The target is a DUF1805 domain-containing protein; the binder is a nanobody of 122 residues. Both chains are numbered sequentially from their first residue.

Target sequence: MIEMKPLMLDGHQVTAISVQLPKTSLLMVTTEKGYIMCGALDVGLLNERLASRGIIAGRALGVRTIDQLLEAPLESVTFAAEEMGIVPGMRGKDAILAML

Starting binder sequence: QVQLVESGGGSAQPGGSLRLSCAVSGSTSEIVIMGWFRQAPGKQRELVARIATSSGRINYADSVKGRFTISRDNGWNTVYLQSNSLKPEDSAVYYCNVKVYDPRERRTYDYWGQGTQVTVSS

The two are predicted to dock like this:
Amino acid sequence: MIEMKPLMLDGHQVTAISVQLPKTSLLMVTTEKGYIMCGALDVGLLNERLASRGIIAGRALGVRTIDQLLEAPLESVTFAAEEMGIVPGMRGKDAILAML
Amino acid sequence: QVQLVESGGGSAQPGGSLRLSCAVSGSTSEIVIMGWFRQAPGKQRELVARIATSSGRINYADSVKGRFTISRDNGWNTVYLQSNSLKPEDSAVYYCNVKVYDPRERRTYDYWGQGTQVTVSS
Repeated sequence: MIEMKPLMLDGHQVTAISVQLPKTSLLMVTTEKGYIMCGALDVGLLNERLASRGIIAGRALGVRTIDQLLEAPLESVTFAAEEMGIVPGMRGKDAILAML
Repeated sequence: QVQLVESGGGSAQPGGSLRLSCAVSGSTSEIVIMGWFRQAPGKQRELVARIATSSGRINYADSVKGRFTISRDNGWNTVYLQSNSLKPEDSAVYYCNVKVYDPRERRTYDYWGQGTQVTVSS
């Protein structure tokens, strides 16, 4: 099952996406500029082989809901996110707001 | 609260050098970015260089790459901009900037210095 819905954060509309797969869930909150995601995101790939794309993203581990993703500290972030002041340890919601 | 004091601005000849400094004081433990911006009359403020404090990664504007060098002291209390091979188009007010993430307020903040003038004669 795929669920996509609008989410309001401090007056800004962003998109929450949940995908139920066999034995796992994919969770994402996305904006026009970047996104945060559950542990399935390969931040290393984005920083190495895809570095020239300038992708603004971060991941949080051990999250099972969108609310958990928004409240969890990011385990890692892309170099482009770091350039905006988005760092490991920042809560997911705070990182999304810093992207806008 | 963070306070920023720039110094080292002034006049230079084309091809000359200036070293800008920014003293950072106050609650500095939450700083995530230190950098320099500049603004020429009639133009928008533009990035010159920045350092991410978590990784030490540095980014330069294309217009200054190879000529300017950003650096800092070990305690992140001072950030420097060594500006070499100066051109008249480098004339601007240079601003120190820091970005802070406050985990208790769960917000990012930008703090700016008052600016220091750099003038390169044409």

Every structure and every outcome described here was computed, not measured, so all statements about binding are predictions.

## Step 1: Asn59Pro, Lys99Arg, Tyr101Asp

The first step combined three mutations in the binder, Asn59Pro in CDR2 with Lys99Arg and Tyr101Asp in CDR3, and the predicted effect was strongly negative. In the starting design, Asn59 hydrogen-bonded to the target's Glu83, Lys99 lay against Met84, and Tyr101 packed on Met90 and Asp94 while hydrogen-bonding to Asp94. The variant could not be placed reliably on the target, so its new contacts are unknown. Asp101 would bring a negative charge close to the target's Asp94, and repulsion between the two may have contributed. The starting design remained the best.

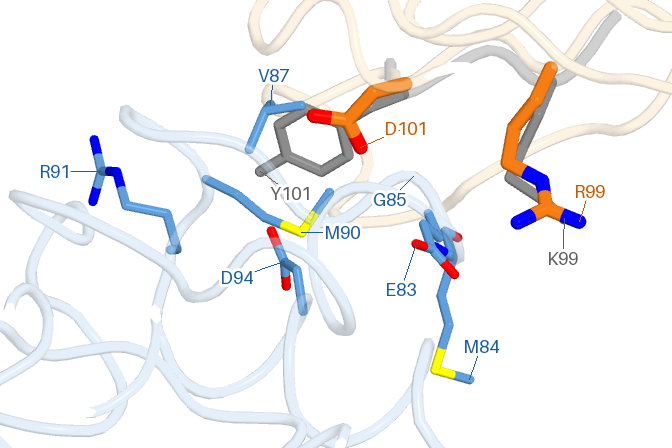
Tyr101Asp and Lys99Arg overlaid on the earlier pose, with old side chains gray, new ones orange and target residues, including Met84, Met90 and Asp94, blue. In every panel, a dashed line is a polar contact in that particular model; the text counts only contacts that most of the models share.

## Step 2: Ile33Val, Ala52Leu, Arg106Gly

Next came Ile33Val in CDR1, Ala52Leu in CDR2 and Arg106Gly in CDR3, tested together on the starting design. The predicted effect was again strongly negative. Ile33 had packed on the target's Glu83 and Gly85, and Ala52 on Glu82. Arg106 had formed salt bridges with Glu71 and Asp94, which glycine, lacking a side chain, cannot do. No dependable pose emerged for the variant, and the old contacts alone do not show which mutation mattered most. None was kept.

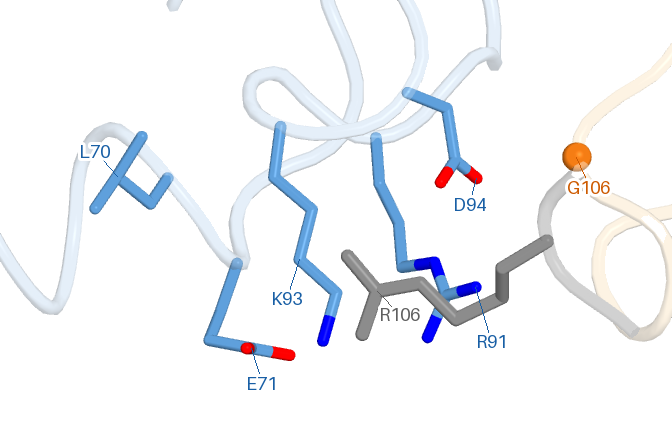
Arg106Gly in the binder, shown with target residues Glu71, Arg91 and Asp94.

## Step 3: Arg50Ser, Tyr101Trp, Arg106Ser

Arg50Ser in CDR2 was joined by Tyr101Trp and Arg106Ser in CDR3. Compared with the starting design, still the best design so far, the predicted effect was strongly negative. Arg50's side chain had hydrogen-bonded to the backbone of the target's Glu83, Tyr101 had engaged Met90 and Asp94, and Arg106 had paired with Glu71 and Asp94. The modelled complex was too uncertain to show what replaced these contacts. Serine at position 50 carries no positive charge to offer the acidic surface around Glu83, which may explain part of the loss. All three mutations were dropped.

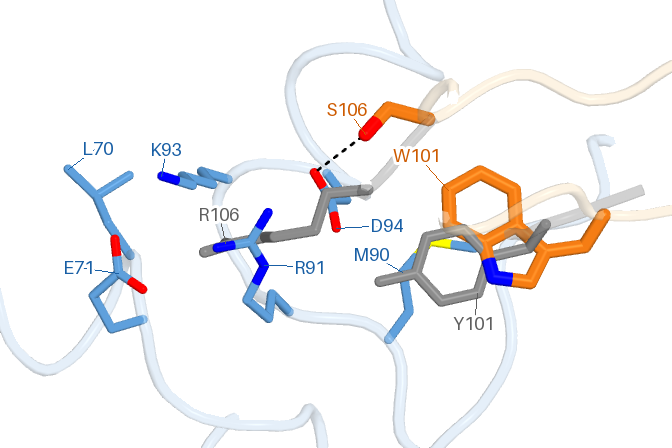
Arg106Ser and Tyr101Trp in the binder, shown with target residues Glu71, Met90, Arg91 and Asp94.

## Step 4: Ser55Lys, Arg106His, Thr108Tyr

This step placed Ser55Lys in CDR2 and Arg106His and Thr108Tyr in CDR3. The predicted effect was strongly negative, and the starting design stayed in place. Ser55 had hydrogen-bonded to the target's Glu82, Arg106 had bridged to Glu71 and Asp94, and Thr108 had made only slight contact with Met90 and Ala98. Where the new side chains would settle could not be predicted with confidence. Tyrosine is much larger than threonine, so crowding at position 108 is one possible reason.

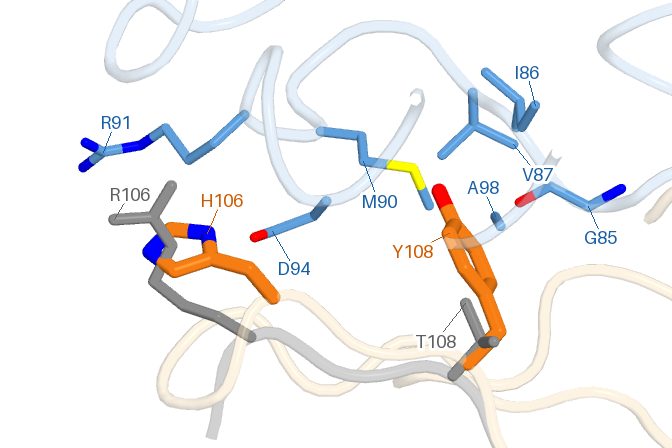
Arg106His and Thr108Tyr overlaid on the earlier pose, shown with target residues Met90, Arg91, Asp94 and Ala98.

## Step 5: Ala52Lys, Ser54Gly, Asn59Ser

Three CDR2 positions changed at once: Ala52Lys, Ser54Gly and Asn59Ser. For this set, too, the predicted effect was strongly negative. Ala52 had packed on the target's Glu82, Ser54 had hydrogen-bonded to that same residue, and Asn59 had both packed on and hydrogen-bonded to Glu83. The variant gave no trustworthy view of the new interface. Glycine has no side chain with which to replace Ser54's hydrogen bond, a plausible contribution to the result. Lys52 would bring a charge opposite to Glu82's, yet the set as a whole was not favored, and the starting design was retained.

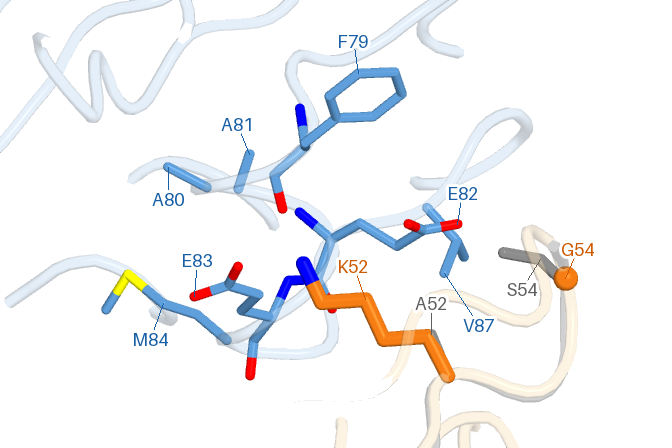
Ala52Lys and Ser54Gly overlaid on the earlier pose, shown with target residues Phe79, Glu82 and Glu83.

## Step 6: Asn59Gln, Arg107Leu

Asn59Gln in CDR2 was paired with Arg107Leu in CDR3, and the predicted effect was strongly negative. Here the binder shifted on the target. Gln59 packed on Phe79 instead of meeting Glu83, while Leu107 lost even the faint contact Arg107 had made with Asp10. In CDR1, Val32 left Gly85 and Val87 for Glu83, and Ile33 exchanged Gly85 for Phe79. Arg50 also came to pack on Phe79. Val32's move from a nonpolar valine to a charged glutamate looks like a poorer chemical match and may have counted against the variant. Neither mutation was carried forward.

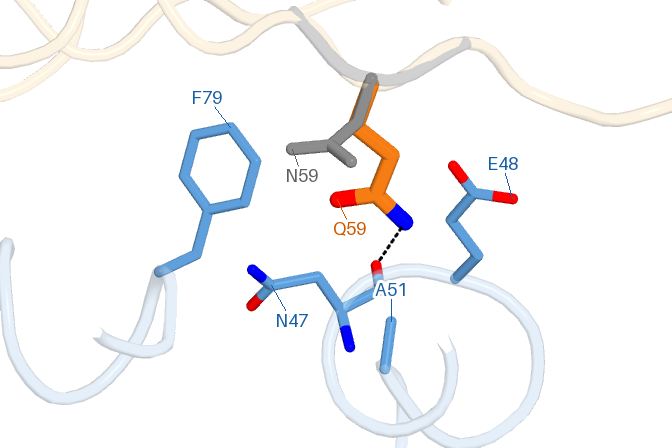
Asn59Gln in the binder, with the old binder overlaid on the new pose and target residues Asn47, Glu48, Ala51 and Phe79 drawn.

## Step 7: Arg50Ile, Ser54Ile, Arg106Thr

Arg50Ile and Ser54Ile in CDR2 were combined with Arg106Thr in CDR3, still on the starting design. The predicted effect was strongly negative. Ile50 packed on the target's Glu83 without Arg50's hydrogen bond to its backbone, and Ile54 packed on Val87 in place of Ser54's hydrogen bond to Glu82. Thr106 only grazed Arg91 and Asp94, without the former salt bridges. Elsewhere, Arg57 lost its salt bridge with Glu82, and Ile33 its contact with Gly85. Isoleucine cannot answer the charge of the glutamates, so trading polar links for nonpolar contact probably cost more than it gained. The starting design stood.

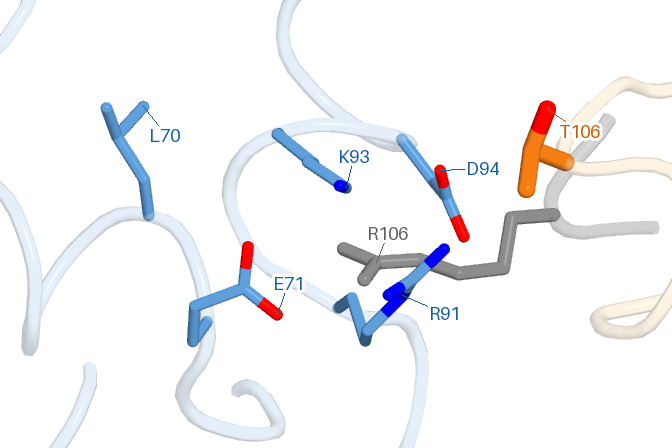
Arg106Thr in the binder, shown with target residues Glu71, Arg91, Lys93 and Asp94.

## Step 8: Ser54Asn, Tyr101Trp

Tyr101Trp returned, now alongside Ser54Asn in CDR2, and the predicted effect was once more strongly negative. Ser54 had hydrogen-bonded to the target's Glu82; Tyr101 had packed on Met90 and Asp94 and hydrogen-bonded to Asp94. The complex could not be modelled with enough certainty to read the replacements. Tryptophan is bulkier than tyrosine and lacks its hydroxyl group, so it may have been a poor substitute at this spot. The best design so far was unchanged.

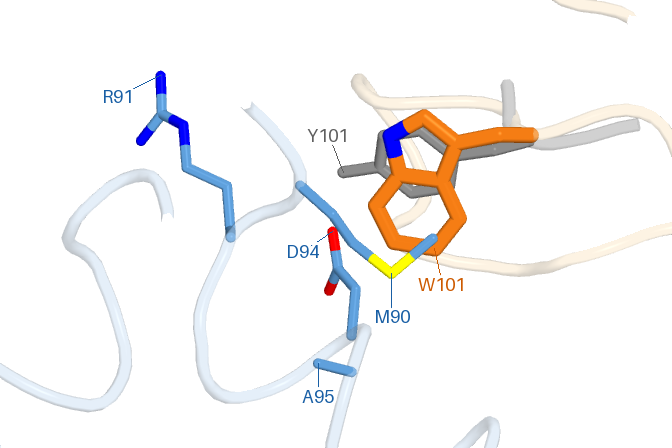
Tyr101Trp overlaid on the earlier pose, shown with target residues Met90, Arg91, Asp94 and Ala95.

## Step 9: Val32Ala, Thr53Ala, Thr108Val

One mutation fell in each CDR: Val32Ala, Thr53Ala and Thr108Val. Together their predicted effect was strongly negative, and the binder adopted a different pose. Ala32 kept Val32's contact with the target's Val87 but lost Gly85. Position 53 touched nothing before or after. Val108 packed on Gly85 and Val87, whereas Thr108 had lightly met Met90 and Ala98. Nonpolar contact at position 108 had therefore increased, and the contacts do not explain why the result was so unfavorable. The mutations were set aside.

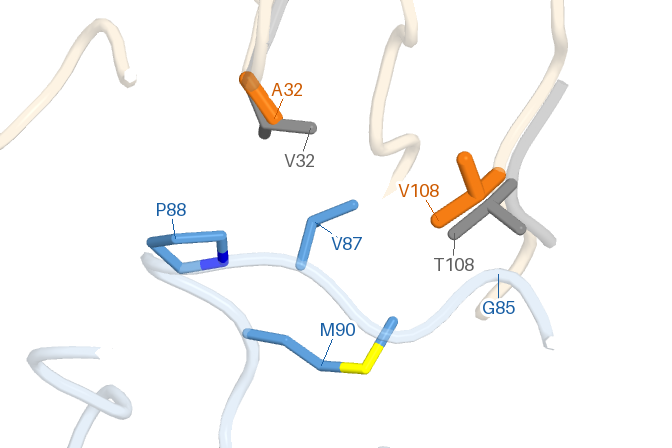
Val32Ala and Thr108Val, with the old binder overlaid on the new pose and target residues Gly85, Val87, Pro88 and Met90 drawn.

## Step 10: Arg57Leu, Arg107Lys, Thr108Ser

Arg57Leu in CDR2 was tested with Arg107Lys and Thr108Ser in CDR3. The predicted effect was negative, plainly so, though less severe than in the earlier steps. In another altered pose, Leu57 packed on the target's Asn47 and Phe79, but Arg57's salt bridge with Glu82 was gone. Lys107 lost the slight contact with Asp10, while Ser108 gained a hydrogen bond to the backbone of Glu83. Uncharged leucine cannot pair with Glu82, which probably weighed against the new contacts. The starting design was kept.

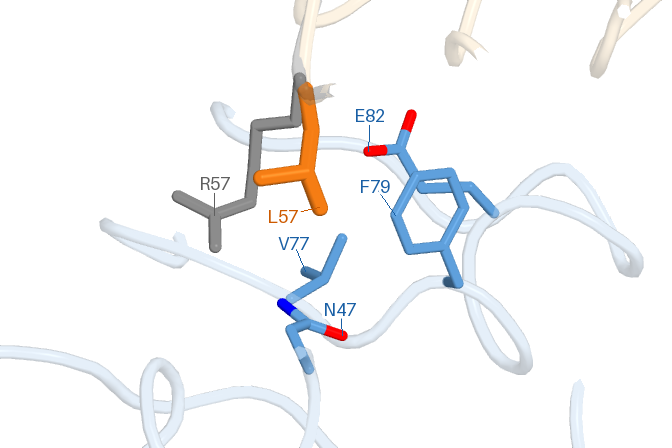
Arg57Leu, with the old binder overlaid on the new pose and target residues Asn47, Val77, Phe79 and Glu82 drawn.

## Step 11: Val32Ile, Ile33Leu, Ser55Arg

Val32Ile and Ile33Leu altered neighboring CDR1 residues, and Ser55Arg was added in CDR2. The predicted effect was strongly negative. Val32 had packed on the target's Gly85 and Val87, Ile33 on Glu83 and Gly85, and Ser55 had hydrogen-bonded to Glu82. Both CDR1 changes preserved nonpolar character, and Arg55 would be opposite in charge to Glu82, so simple chemistry does not account for the outcome. With no settled pose to examine, the cause remains open, and none of the mutations was adopted.

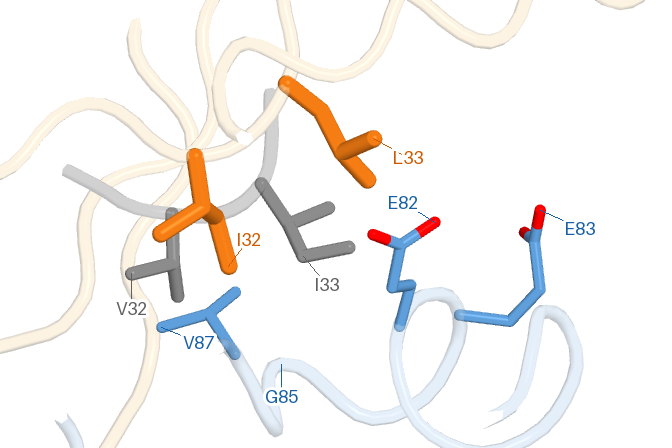
Val32Ile and Ile33Leu in the binder, shown with target residues Glu82, Glu83, Gly85 and Val87.

## Step 12: Arg50Tyr, Tyr101Ile, Arg107Asn

Arg50Tyr in CDR2 joined Tyr101Ile and Arg107Asn in CDR3, with a strongly negative predicted effect relative to the starting design. Arg50 had hydrogen-bonded to the backbone of the target's Glu83, Tyr101 had served both Met90 and Asp94, and Arg107 had only skimmed Asp10. The new arrangement could not be predicted reliably. Isoleucine could still offer nonpolar contact to Met90 but cannot hydrogen-bond to Asp94 through its side chain, one likely weakness. The mutations were not retained.

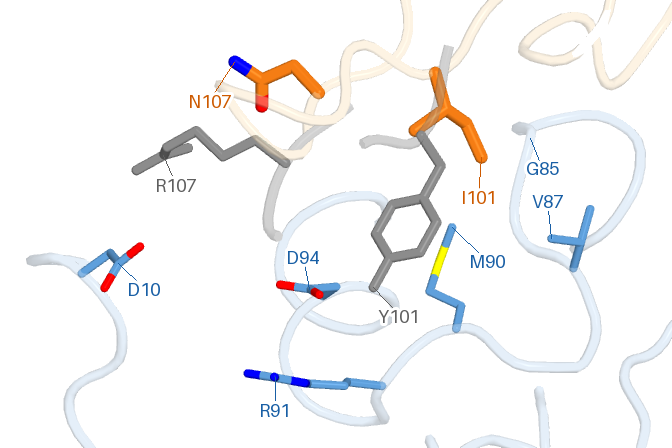
Tyr101Ile and Arg107Asn in the binder, shown with target residues Asp10, Met90, Arg91 and Asp94.

## Step 13: Glu30Ile, Arg106Gly, Thr108Ile

Glu30Ile in CDR1 was combined with Arg106Gly and Thr108Ile in CDR3. The predicted effect was positive, and all three mutations entered the best design so far. Position 30 still touched nothing on the target. Gly106 merely brushed Asp94, giving up Arg106's salt bridges with Glu71 and Asp94, and Lys99 lost its contact with Met84. Ile108, however, packed on Gly85 and Met90, where Thr108 had made only light contact. The match between isoleucine and nonpolar Met90 may have helped offset the lost charge pairs, though the mutations were not tested separately.

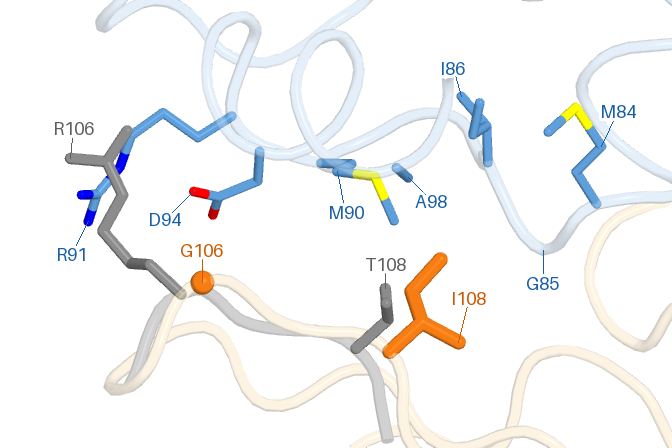
Arg106Gly and Thr108Ile in the binder, shown with target residues Gly85, Met90, Arg91 and Asp94.

## Step 14: Arg57Phe, Gly106His, Ile108Tyr

Starting from the updated design, this step introduced Arg57Phe in CDR2 and Gly106His and Ile108Tyr in CDR3. The predicted effect was strongly negative. Arg57 had packed on the target's Phe79, Gly106 had barely met Asp94, and Ile108 had lain against Gly85 and Met90. What the three new side chains would do could not be resolved. Tyrosine is larger and more polar than isoleucine, so it may not fit the place Ile108 had taken. The design from step 13 remained the best.

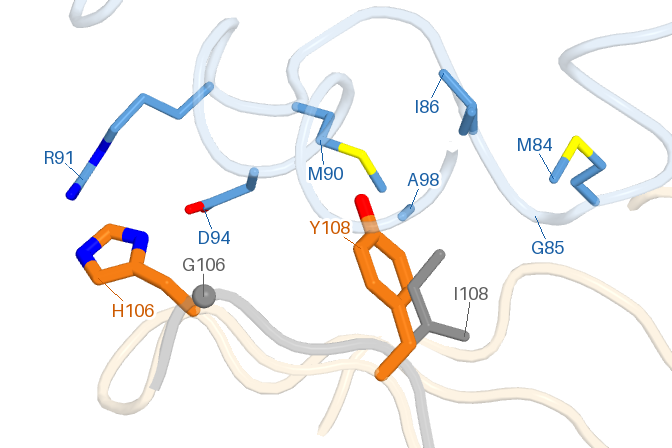
Ile108Tyr and Gly106His overlaid on the earlier pose, shown with target residues Gly85, Met90, Arg91 and Asp94.

## Step 15: Ser55Asp, Arg57Asp, Tyr101Phe

Two acidic residues, Ser55Asp and Arg57Asp, went into CDR2 together with Tyr101Phe in CDR3. The predicted effect was strongly negative. Before the change, Ser55 hydrogen-bonded to the target's Glu82 and Arg57 packed on Phe79. Tyr101 packed on Met90 and Asp94, with hydrogen bonds to Asp94 and the backbone of Arg91. No clear pose was obtained afterwards. Adding negative charges beside an already acidic stretch of the target probably caused repulsion. The best design so far was left as it was.

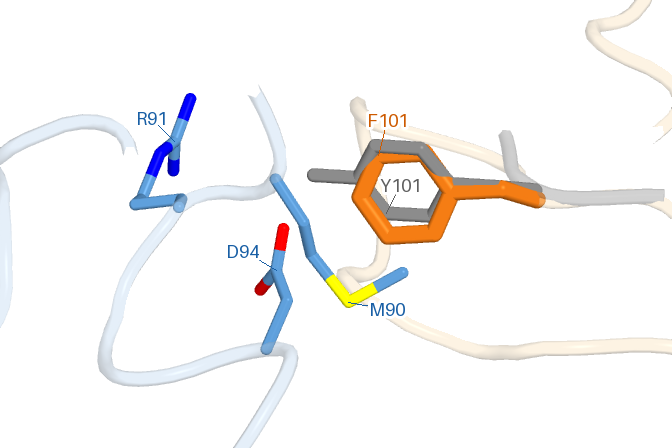
Tyr101Phe overlaid on the earlier pose, shown with target residues Met90, Arg91 and Asp94.

## Step 16: Ala52Phe, Thr53Val

Ala52Phe and Thr53Val changed adjacent CDR2 residues, and the predicted effect was positive. Both were carried forward. Phe52 packed on the target's Glu82 and Glu83, where Ala52 had reached only Glu82; position 53 stayed out of contact. Around them, Ser55 gained a hydrogen bond from its backbone to Glu82, and Arg57 gained one to the backbone of Phe79 plus a salt bridge with Glu83. In exchange, Ile33 lost Gly85, Arg50 lost its hydrogen bond to the backbone of Glu83, and Ser54 lost its bond to Glu82. Arg57's opposite charge to Glu83 may have helped the new arrangement.

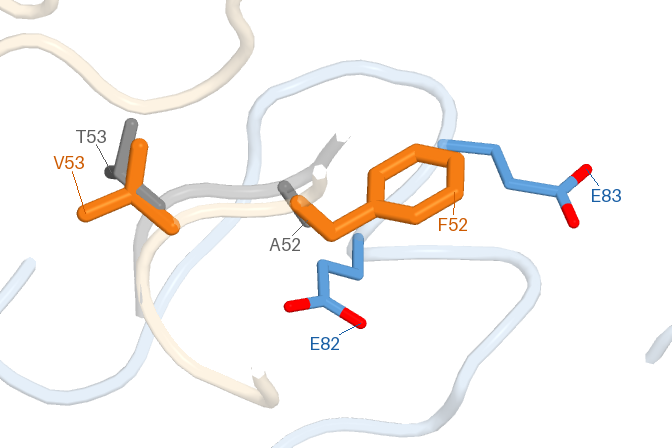
Ala52Phe and Thr53Val in the binder, shown with target residues Glu82 and Glu83.

## Step 17: Tyr101Phe, Gly106Arg, Ile108Thr

All three mutations lay in CDR3: Tyr101Phe, Gly106Arg and Ile108Thr, the last two restoring the starting residues. The predicted effect was strongly negative. Phe101 still packed on the target's Met90 and Asp94 but lost the hydrogen bonds to Asp94 and the backbone of Arg91. Arg106 regained a salt bridge with Asp94, yet sat near the like-charged Arg91 and Lys93. Thr108 touched Met84 and Gly85 only lightly. Arg50 gained a salt bridge with Glu83. Phenylalanine has no hydroxyl group with which to replace tyrosine's hydrogen bonds, a probable part of the cost. The step 16 design stayed the best.

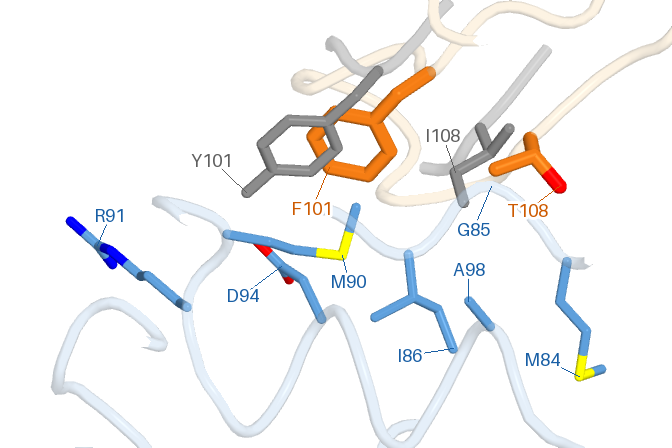
Tyr101Phe and Ile108Thr in the binder, shown with target residues Gly85, Met90, Arg91 and Asp94.

## Step 18: Ser29Val, Val32Ala, Val100Ala

Ser29Val and Val32Ala in CDR1 were tried with Val100Ala in CDR3. The predicted effect was positive, and the three mutations were added to the best design so far. Positions 29 and 100 had no lasting contact with the target before or after. Ala32 kept the packing of Val32 on Gly85 and Val87. Meanwhile Ile30, present since step 13, began to pack on Val87 and Gly89, and Ser54 moved from Val87 to Pro88. The smaller alanine may have left room for Ile30 beside Val87, but no variant isolated that effect.

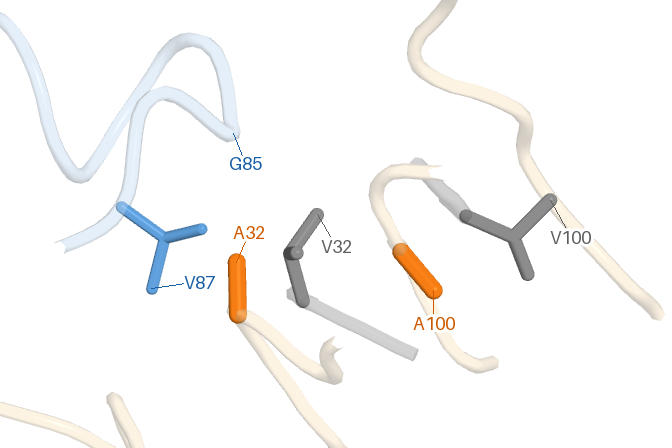
Val32Ala and Val100Ala in the binder, shown with target residues Gly85 and Val87.

## Step 19: Ser54Leu, Tyr101Gln

Ser54Leu in CDR2 was paired with Tyr101Gln in CDR3, and the predicted effect was strongly negative. Leu54 packed on the target's Pro88, as Ser54 had. Gln101 kept contact with Met90 and a hydrogen bond to Asp94, but lost the packing on Asp94 and the hydrogen bond to the backbone of Arg91. Ile30 let go of Val87 and Gly89, and Ala32 of Val87, while Arg107 gained a salt bridge with Asp10. Glutamine lacks tyrosine's aromatic ring, which may be why it held this region less fully. Neither mutation was retained.

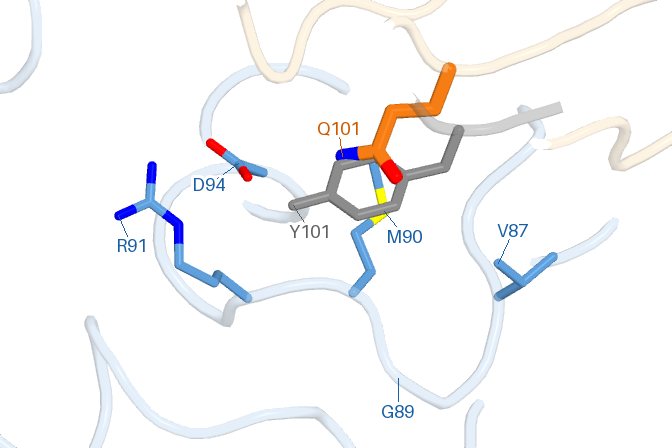
Tyr101Gln in the binder, shown with target residues Val87, Gly89, Met90, Arg91 and Asp94.

## The final design

The best design overall was the one reached in step 18. It carries Ser29Val, Glu30Ile, Val32Ala, Ala52Phe, Thr53Val, Val100Ala, Arg106Gly and Thr108Ile, and its predicted effect relative to the starting design was strongly positive.

Final binder sequence: QVQLVESGGGSAQPGGSLRLSCAVSGSTVIIAIMGWFRQAPGKQRELVARIFVSSGRINYADSVKGRFTISRDNGWNTVYLQSNSLKPEDSAVYYCNVKAYDPREGRIYDYWGQGTQVTVSS

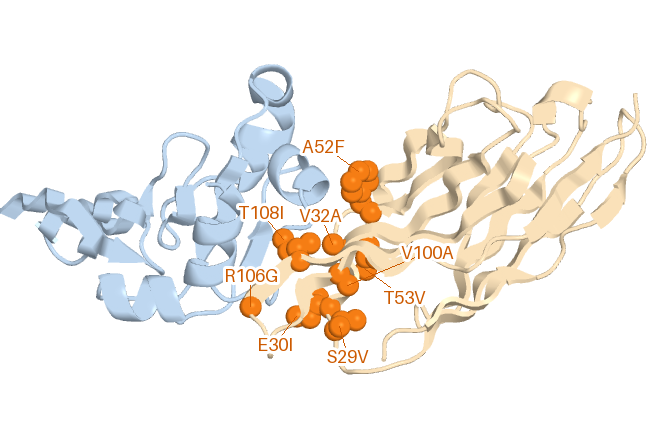
The whole final complex, with the target pale blue, the binder pale orange and the side chains that differ from the start shown as orange spheres.

## What this target wants from a binder

The predictions favor a binder that combines nonpolar contact along the target's Gly85–Met90 loop with polar and positively charged groups facing its acidic residues. At the loop, Ile30 and a small Ala32 meet Val87, while Ile108 packs on Gly85, Ile86 and Met90. Isoleucine was the favored choice at 108; tyrosine, valine, serine and a return to threonine all appeared in unfavorable combinations.

Near Glu82 and Glu83, the predictions favor Phe52 for packing, Ser55 for hydrogen bonding and Arg57 for charge pairing. Leucine, phenylalanine and aspartate at 57 all came with negative predicted effects. Extra positive charge is not automatically useful, since lysine and arginine at 55 fared no better than aspartate in their respective sets.

Tyr101 is the most consistently supported residue. It packs on Met90 and Asp94 and hydrogen-bonds to Asp94 and the backbone of Arg91. Aspartate, tryptophan, isoleucine, phenylalanine and glutamine all accompanied strongly negative predictions, which suggests that both its ring and its hydroxyl group matter. By contrast, Arg106 was dispensable in the favored combination despite its salt bridges.

The predictions therefore advise against acidic side chains facing Glu82, Glu83 or Asp94, bulky tyrosine at 108, and replacement of Tyr101. Because nearly every step mixed mutations, these are preferences with shared evidence, not proven effects of single residues.